User: What is the target, and where does the binder sit on it?

Reply: The target is bacterial bL25, a protein of the large ribosomal subunit. The site spans a sheet surface with both nonpolar and acidic side chains, the adjoining loops, and a basic patch where a loop enters a helix. The structures and binding effects discussed here come from computation, so they are plausible estimates and not measurements.

User: Here are the sequences.

Target: MSNFSLPAETRAKTGKGASRALRREGRVPVVVYGGNAEPVAAHVEEKELVRLLNTGNFFDGEVEIVVDGAAVKTVAKDVAVHPVTDRPEHVDFLRV

Starting minibinder, 63 residues: SRLERIIIKRIERIIKLIEIIIYILEMGPSEKAEDVIEMLLDLIEENVEDLFETYEELIEENQ

Structure prediction before any mutation:
């Protein structure tokens, strides 16, 4: 089974257009939910996410999300890609 | 058509985002849940805007 580690930063701003602004800066918004814990809104570096997606094993195992130095075990539930460009727009992670 | 398939993909994403919001709401209220739901709603709004733009393109293509 593949295990990946993906650094993330908590999202400081919300509101209309915040996700588009993050993507312009090379960051992809993500949500971490489940596991009887509060959900987390964060973002990850697009280059690192794409590198992991290109392994072909991203959905086969656990992904360790490292938020502010604290690791959270998850599985990737969905990666939303732009239907024309195939660039990632959003990722959903479920705590395990 | 290609444009119709793009519209359908956007709708499918909206549905998934709504399902996550429902999951979070079933866990009960909190300040962090509200922030996450706001992010998810922003993502839904993005998908609706892009869907509408694609729909307008589809209408022009059929004229």
């Amino acid at each position: 089974m593949s295990n990946f580690s993906l650094p993330a930063e908590t999202r400081a701003k919300t509101g209309k257009g915040a996700s588009r602004a993050l993507r312009r800066e090379g960051r992809v918004p993500v949500v971490v939910y489940g596991g009887n814990a509060e959900p987390v809104a964060a973002h990850v570096e697009e280059k690192e996410l794409v590198r992991l997606l290109n392994t072909g094993n991203f959905f086969d195992g656990e992904v360790e999300i490292v938020v502010d130095g604290a690791a959270v075990k998850t599985v990737a539930k969905d990666v939303a890609v732009h239907p024309v460009t195939d660039r990632p727009e959003h990722v959903d992670f479920l705590r395990v | 058509s290609r444009l119709e398939r793009i519209i359908i993909k956007r709708i499918e994403r909206i549905i998934k985002l709504i399902e996550i919001i429902i999951y979070i709401l079933e866990m009960g209220p909190s300040e962090k849940a509200e922030d996450v739901i706001e992010m998810l709603l922003d993502l839904i709004e993005e998908n609706v805007e892009d869907l509408f733009e694609t729909y307008e393109e589809l209408i022009e293509e059929n004229q």

Each step is compared with the reference, the best design so far. What does Glu38Arg in the binder do?

Reply: It ranks about level with the start. Glu38, on the binder's second helix, hydrogen-bonds to target Thr14 and the Gly15 backbone, whereas arginine finds no lasting partner. Binder Asp42 also loses its salt bridge to target Arg11, so these links appear dispensable.

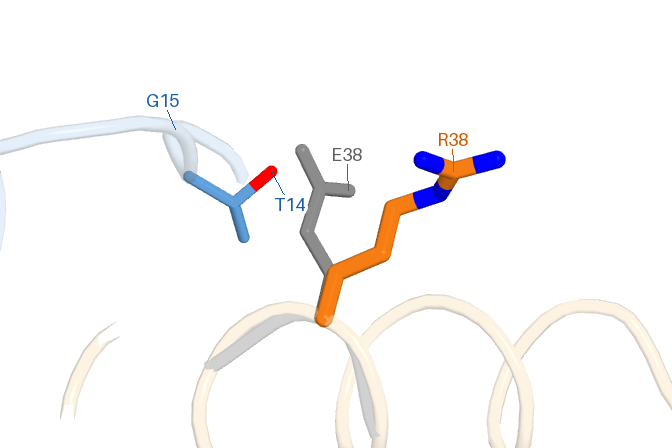
Glu38Arg beside target Thr14 and Gly15, with the old side chain gray, the new one orange and target residues blue. These views use one predicted model apiece and draw its polar contacts as dashes; the discussion ignores those that don't recur across predictions.

User: What about Asp35Tyr, on the same helix?

Reply: Predicted binding is essentially unchanged. Aspartate has no stable contact, while tyrosine lies against target Arg11, Thr14 and Ala41 and hydrogen-bonds to the backbone from Arg11 to Lys13. Binder Asp42 again loses its salt bridge, and the added contacts bring no net benefit.

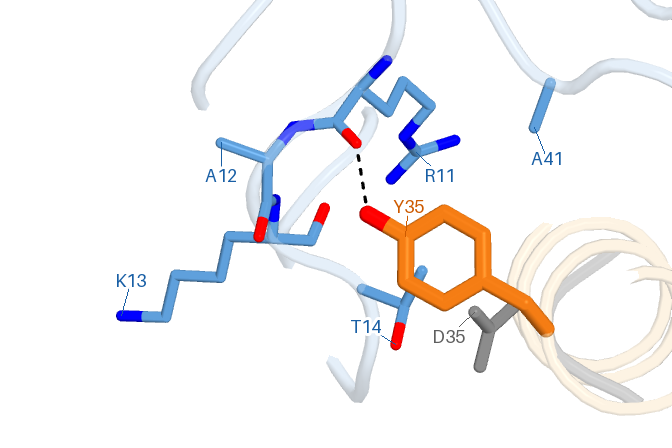
Asp35Tyr with target Arg11, Ala12, Lys13, Thr14 and Ala41.

User: How does Arg2Trp fare?

Reply: The ranking hardly moves. At the beginning of the binder's first helix, arginine only grazes target Val84, and the bulky tryptophan does no more.

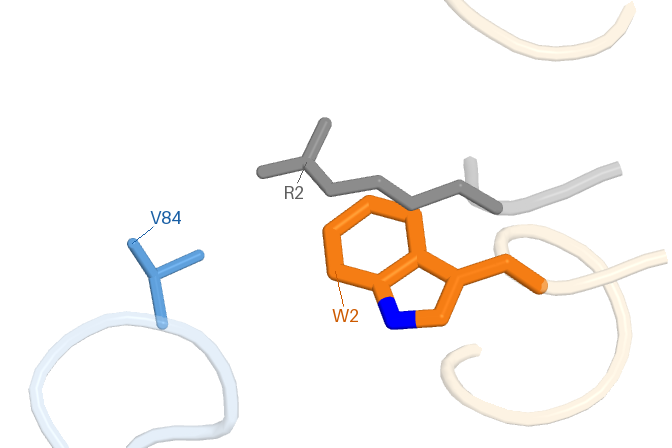
Arg2Trp near target Val84.

User: And Arg2Gln?

Reply: This also ties with the reference. Glutamine gives up even the faint contact with target Val84, which suggests that position 2 contributes little to the interface.

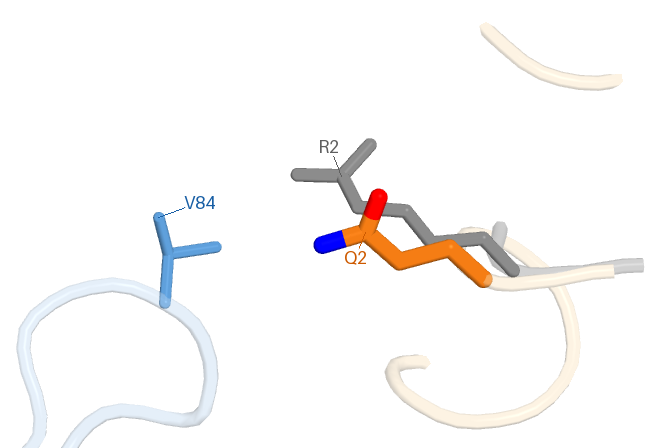
Arg2Gln near target Val84.

User: What happens with Glu38Thr?

Reply: It is predicted to leave binding much as it is. Threonine still rests against target Thr14 but lacks glutamate's hydrogen bonds to that loop. As with arginine, the design seems to manage without them.

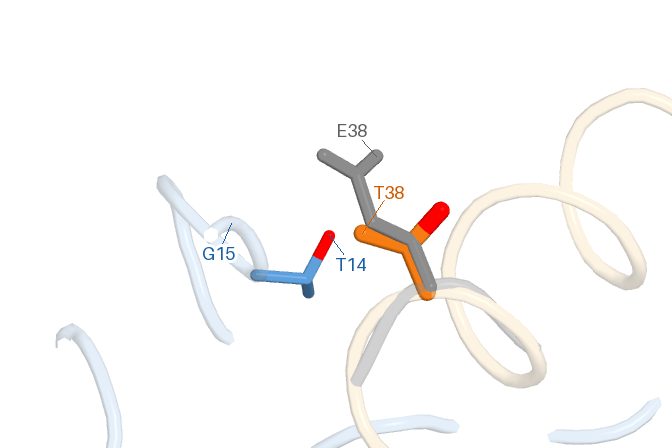
Glu38Thr beside target Thr14 and Gly15.

User: What does Glu46Ser do?

Reply: It ranks about the same. Glu46, on the binder's second helix, forms salt bridges with target Arg20 and Arg23. Serine replaces these with a hydrogen bond to Arg20, so a small polar group apparently suffices here.

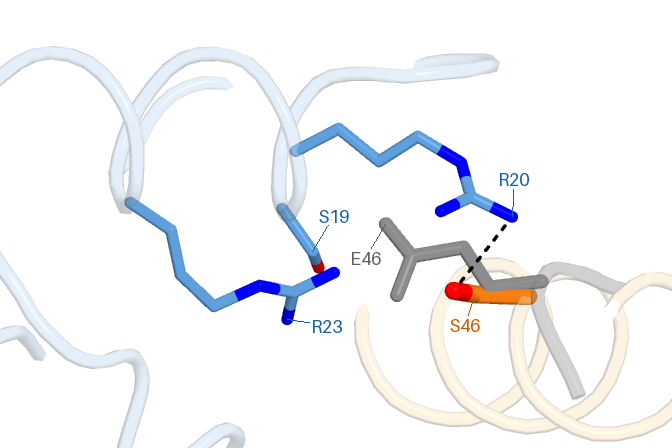
Glu46Ser with target Ser19, Arg20 and Arg23.

User: And Glu49Tyr, a turn further along?

Reply: There is no appreciable change in rank, and the starting design remains the reference. The salt bridge to target Arg20 disappears, and tyrosine makes no consistent contact. Other binder residues gain contacts with target Thr14 and Gly15, which may offset the loss.

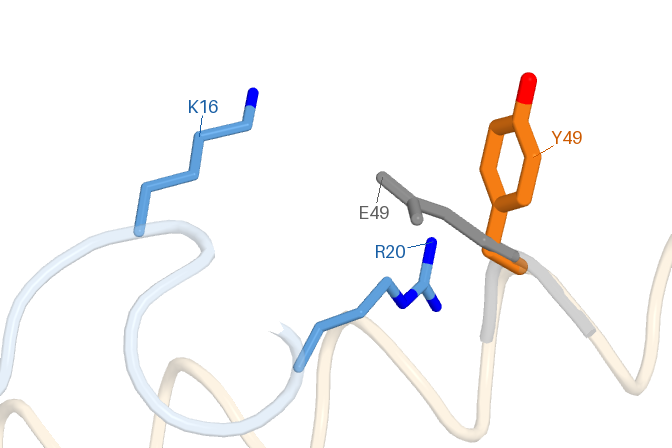
Glu49Tyr near target Lys16 and Arg20.

User: How does Ile20Met compare?

Reply: It ranks higher and becomes the reference. On the binder's first helix, both side chains lie against target Tyr33 and Asp92. Elsewhere, binder Asp42 gains contact with target Gly17, while contacts with target Arg11 and Asn36 are lost. The flexible, unbranched methionine may fit the sheet more comfortably, but the contacts do not clearly explain the gain.

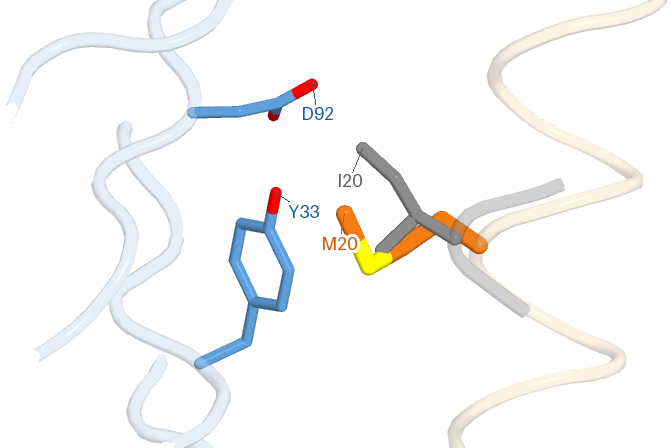
Ile20Met with target Tyr33 and Asp92.

User: From there, what does Met20Lys do?

Reply: It comes out roughly even, so methionine stays. Lysine loses the contact with target Tyr33 but forms a salt bridge with Asp92, perhaps an equal trade. Both residues are long and unbranched, which may be what suits this position.

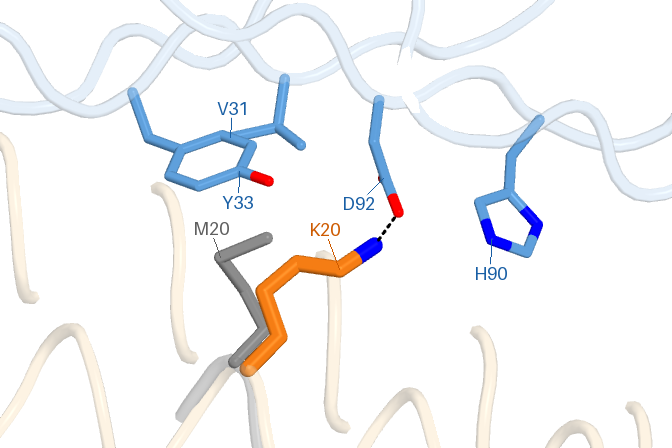
Met20Lys among target Val31, Tyr33, His90 and Asp92.

User: What about Arg13Tyr?

Reply: This mutation is predicted to impair binding. Either residue reaches from the first helix to target Ala80, so the contacts leave the drop unexplained. One possibility is that a positive charge suits the acidic surroundings, which include target Asp78 and Glu89.

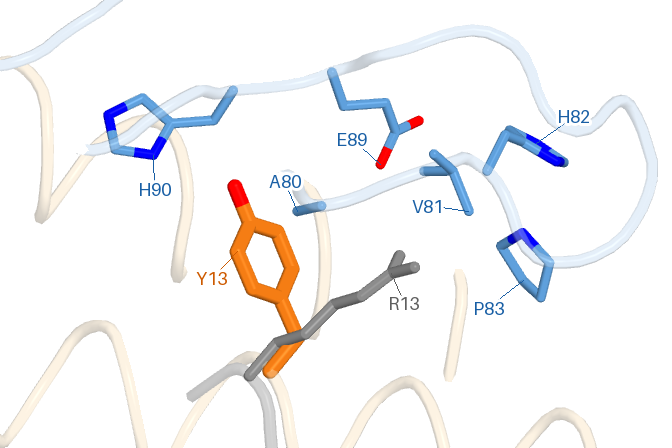
Arg13Tyr with target Ala80, Val81, Pro83 and Glu89.

User: And Lys16Ile in the binder?

Reply: It ranks far lower. Lysine on the first helix makes a salt bridge with target Asp78, whereas isoleucine merely brushes target Asp92. Binder Val36 also loses contact with target Val31. Putting a nonpolar group in place of a charge partner probably suits this acidic patch poorly.

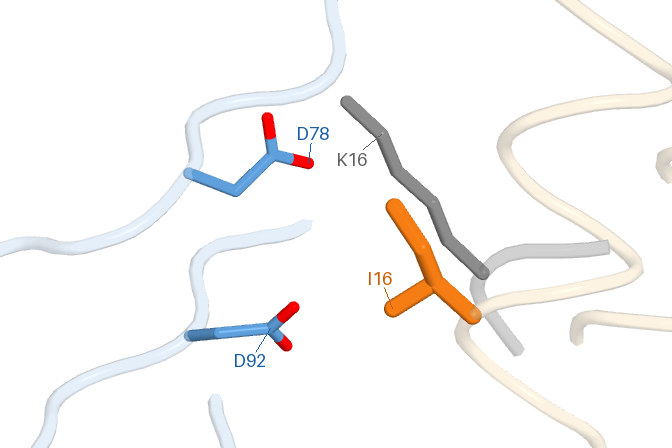
Binder Lys16Ile near target Asp78 and Asp92.

User: What is the effect of Glu38Pro?

Reply: Predicted binding is severely impaired. Contact with target Thr14 becomes marginal, and binder Val36 loses touch with target Val31. Since arginine at position 38 gives up Thr14 without penalty, the likelier cause is the backbone: proline lacks the amide hydrogen that a helix uses and may distort the second helix.

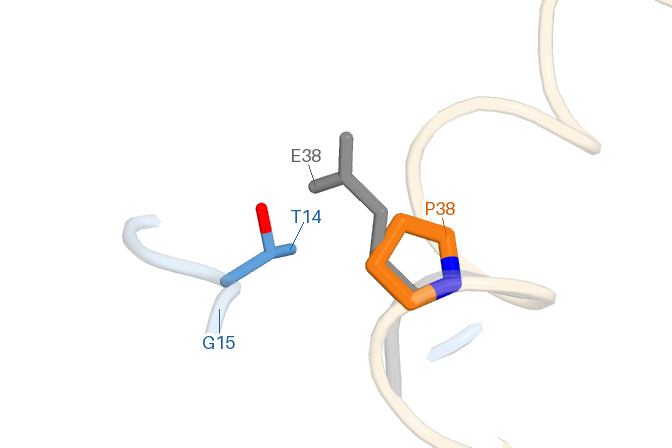
Glu38Pro beside target Thr14 and Gly15.

User: How does Arg10Ile turn out?

Reply: The design ranks lower. Arginine extends from the first helix to lie against target Pro83 and pair with Glu89. Isoleucine keeps neither contact, presumably because it has neither the reach nor the charge.

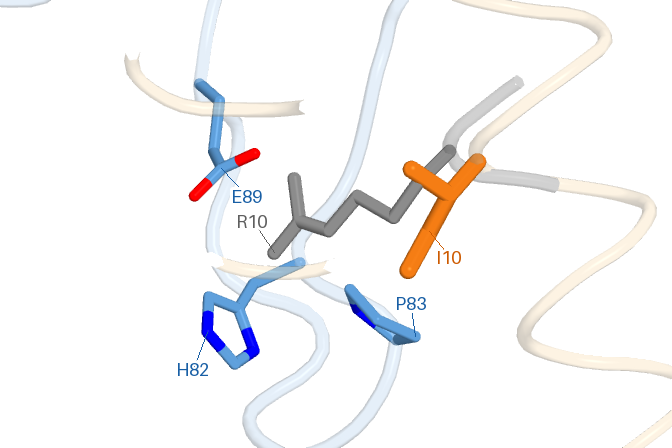
Arg10Ile with target His82, Pro83 and Glu89.

User: What about Ile24Glu?

Reply: It is predicted to impair binding. Both side chains, late in the first helix, touch target Pro39, so the contact survives with different chemistry. A carboxylate is costly to shield from water and probably makes a poorer partner for the nonpolar proline ring.

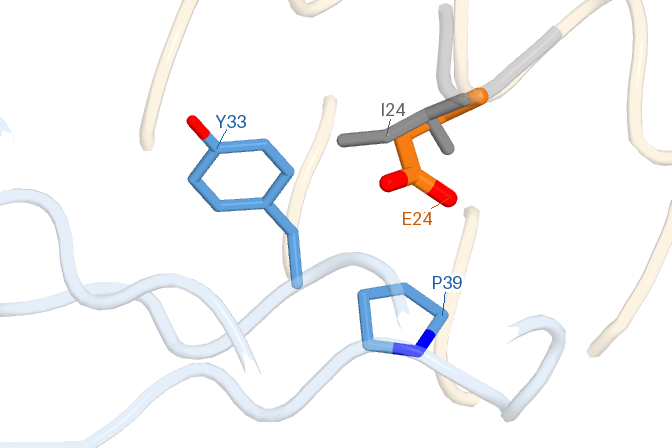
Ile24Glu near target Tyr33 and Pro39.

User: And Glu46Arg?

Reply: That ranks lower than the reference. The salt bridges to target Arg20 and Arg23 vanish, and the new positive charge sits close to Arg20. Serine also gives up those bridges, at no evident cost on the starting design, so repulsion is the more likely explanation.

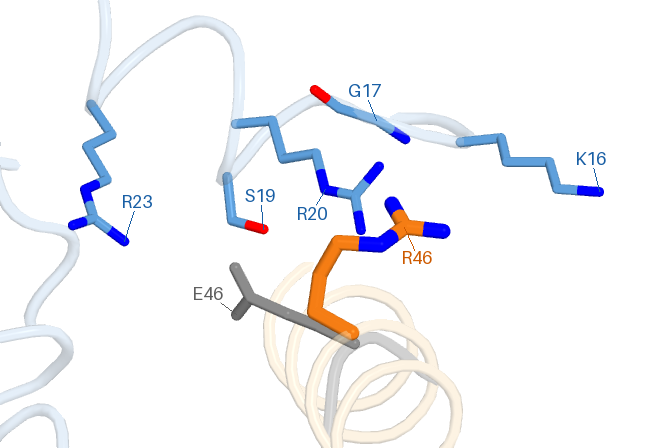
Glu46Arg with target Lys16, Ser19, Arg20 and Arg23.

User: What does Leu40Tyr do?

Reply: It is predicted to improve binding and joins Met20 in the reference. Leucine on the second helix scarcely reaches target Val31. Tyrosine settles against Val31 and Asp92 and hydrogen-bonds to the latter, which binder Met20 no longer touches. A ring with a polar tip seems well matched to this partly nonpolar, partly acidic surface.

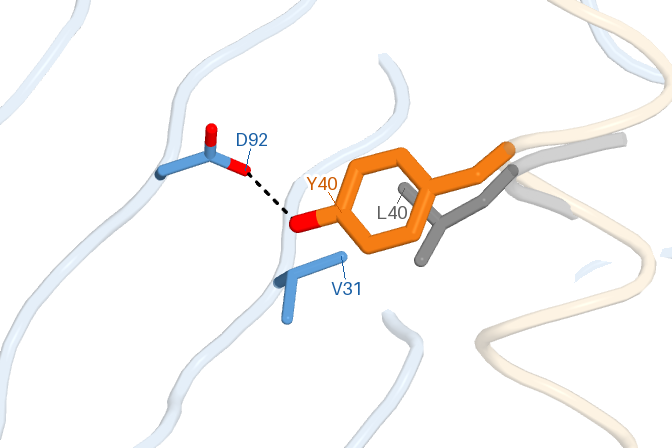
Leu40Tyr with target Val31 and Asp92.

User: How does Asp42Glu compare with that design?

Reply: The two rank alike, so aspartate is kept. Both side chains hydrogen-bond to the target backbone from Gly17 to Ser19 and to the Ser19 side chain. This is the start of a target helix, where exposed amides generally welcome a carboxylate. Glutamate adds a salt bridge to target Arg11 without a clear advantage.

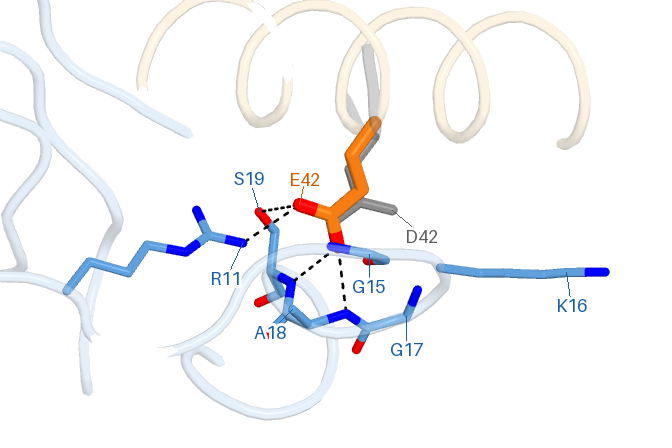
Asp42Glu with target Arg11 and the stretch from Gly15 to Ser19.

User: What happens with Tyr40Ala?

Reply: The design ranks much lower. Alanine loses the packing against target Val31 and Asp92 along with the hydrogen bond. Binder Met20 picks up contact with Val31, but this apparently cannot make up for the missing tyrosine.

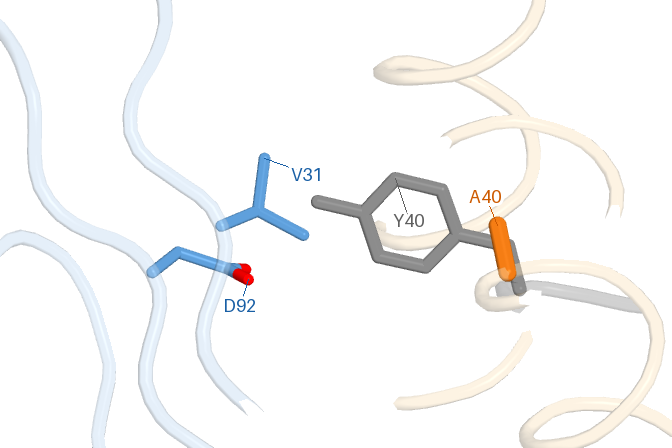
Tyr40Ala with target Val31 and Asp92.

User: And Lys9Tyr?

Reply: It ranks higher and is carried forward. Lysine on the first helix only skims target Pro83, while tyrosine rests against it and hydrogen-bonds to the Val81 backbone. Binder Arg13 meanwhile trades its links to target Val81 and Glu89 for a salt bridge with Asp78. Aromatic rings often pair well with proline, though the rearrangement may also contribute.

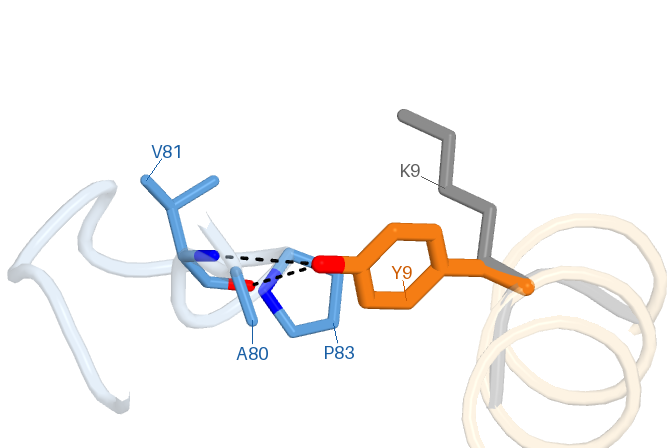
Lys9Tyr with target Ala80, Val81 and Pro83.

User: Which design comes out best overall?

Reply: The one carrying Lys9Tyr/Ile20Met/Leu40Tyr. It ranks far higher than the start, and its interface is predicted with confidence.

Final sequence: SRLERIIIYRIERIIKLIEMIIYILEMGPSEKAEDVIEMYLDLIEENVEDLFETYEELIEENQ

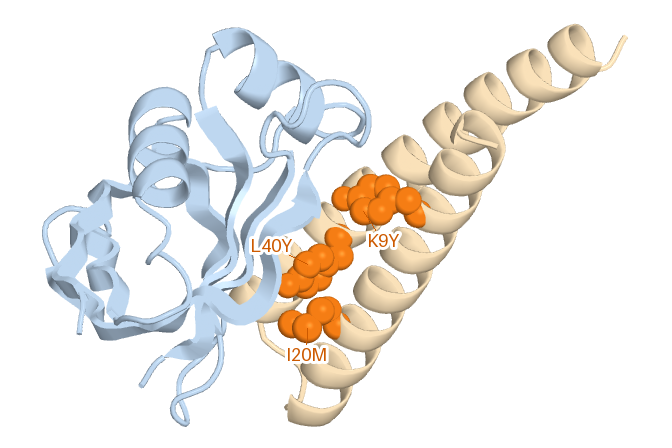
The whole final complex, with the target pale blue, the binder pale orange and the Lys9Tyr/Ile20Met/Leu40Tyr side chains as orange spheres.

User: So what does this target want from a binder?

Reply: The predictions favor tyrosine where it can both pack and hydrogen-bond at binder position 40, against target Val31 and Asp92, and at position 9, against target Pro83 and Val81. Tyrosine is no general remedy, since it brings nothing at 35 or 49 and ranks lower at 13. Across the sheet, they favor a long, unbranched residue at 20 and a nonpolar one at 24. Binder Val36, Met39 and Leu43 add nonpolar contacts, though no step tests them.

Charge is best matched locally. Binder Arg10, Arg13 and Lys16 lie toward the target's acidic residues, and each outranks the uncharged replacement tried, although Lys16 has no steady contact in the final model. On the second helix, either acidic residue serves at 42 to cap the target helix, and glutamate or serine serves at 46. Positions 2, 35, 38 and 49 tolerate some variation.

The predictions argue against proline at 38, a positive charge at 46 beside target Arg20, a carboxylate at 24 against target Pro39, and cutting position 40 back to alanine.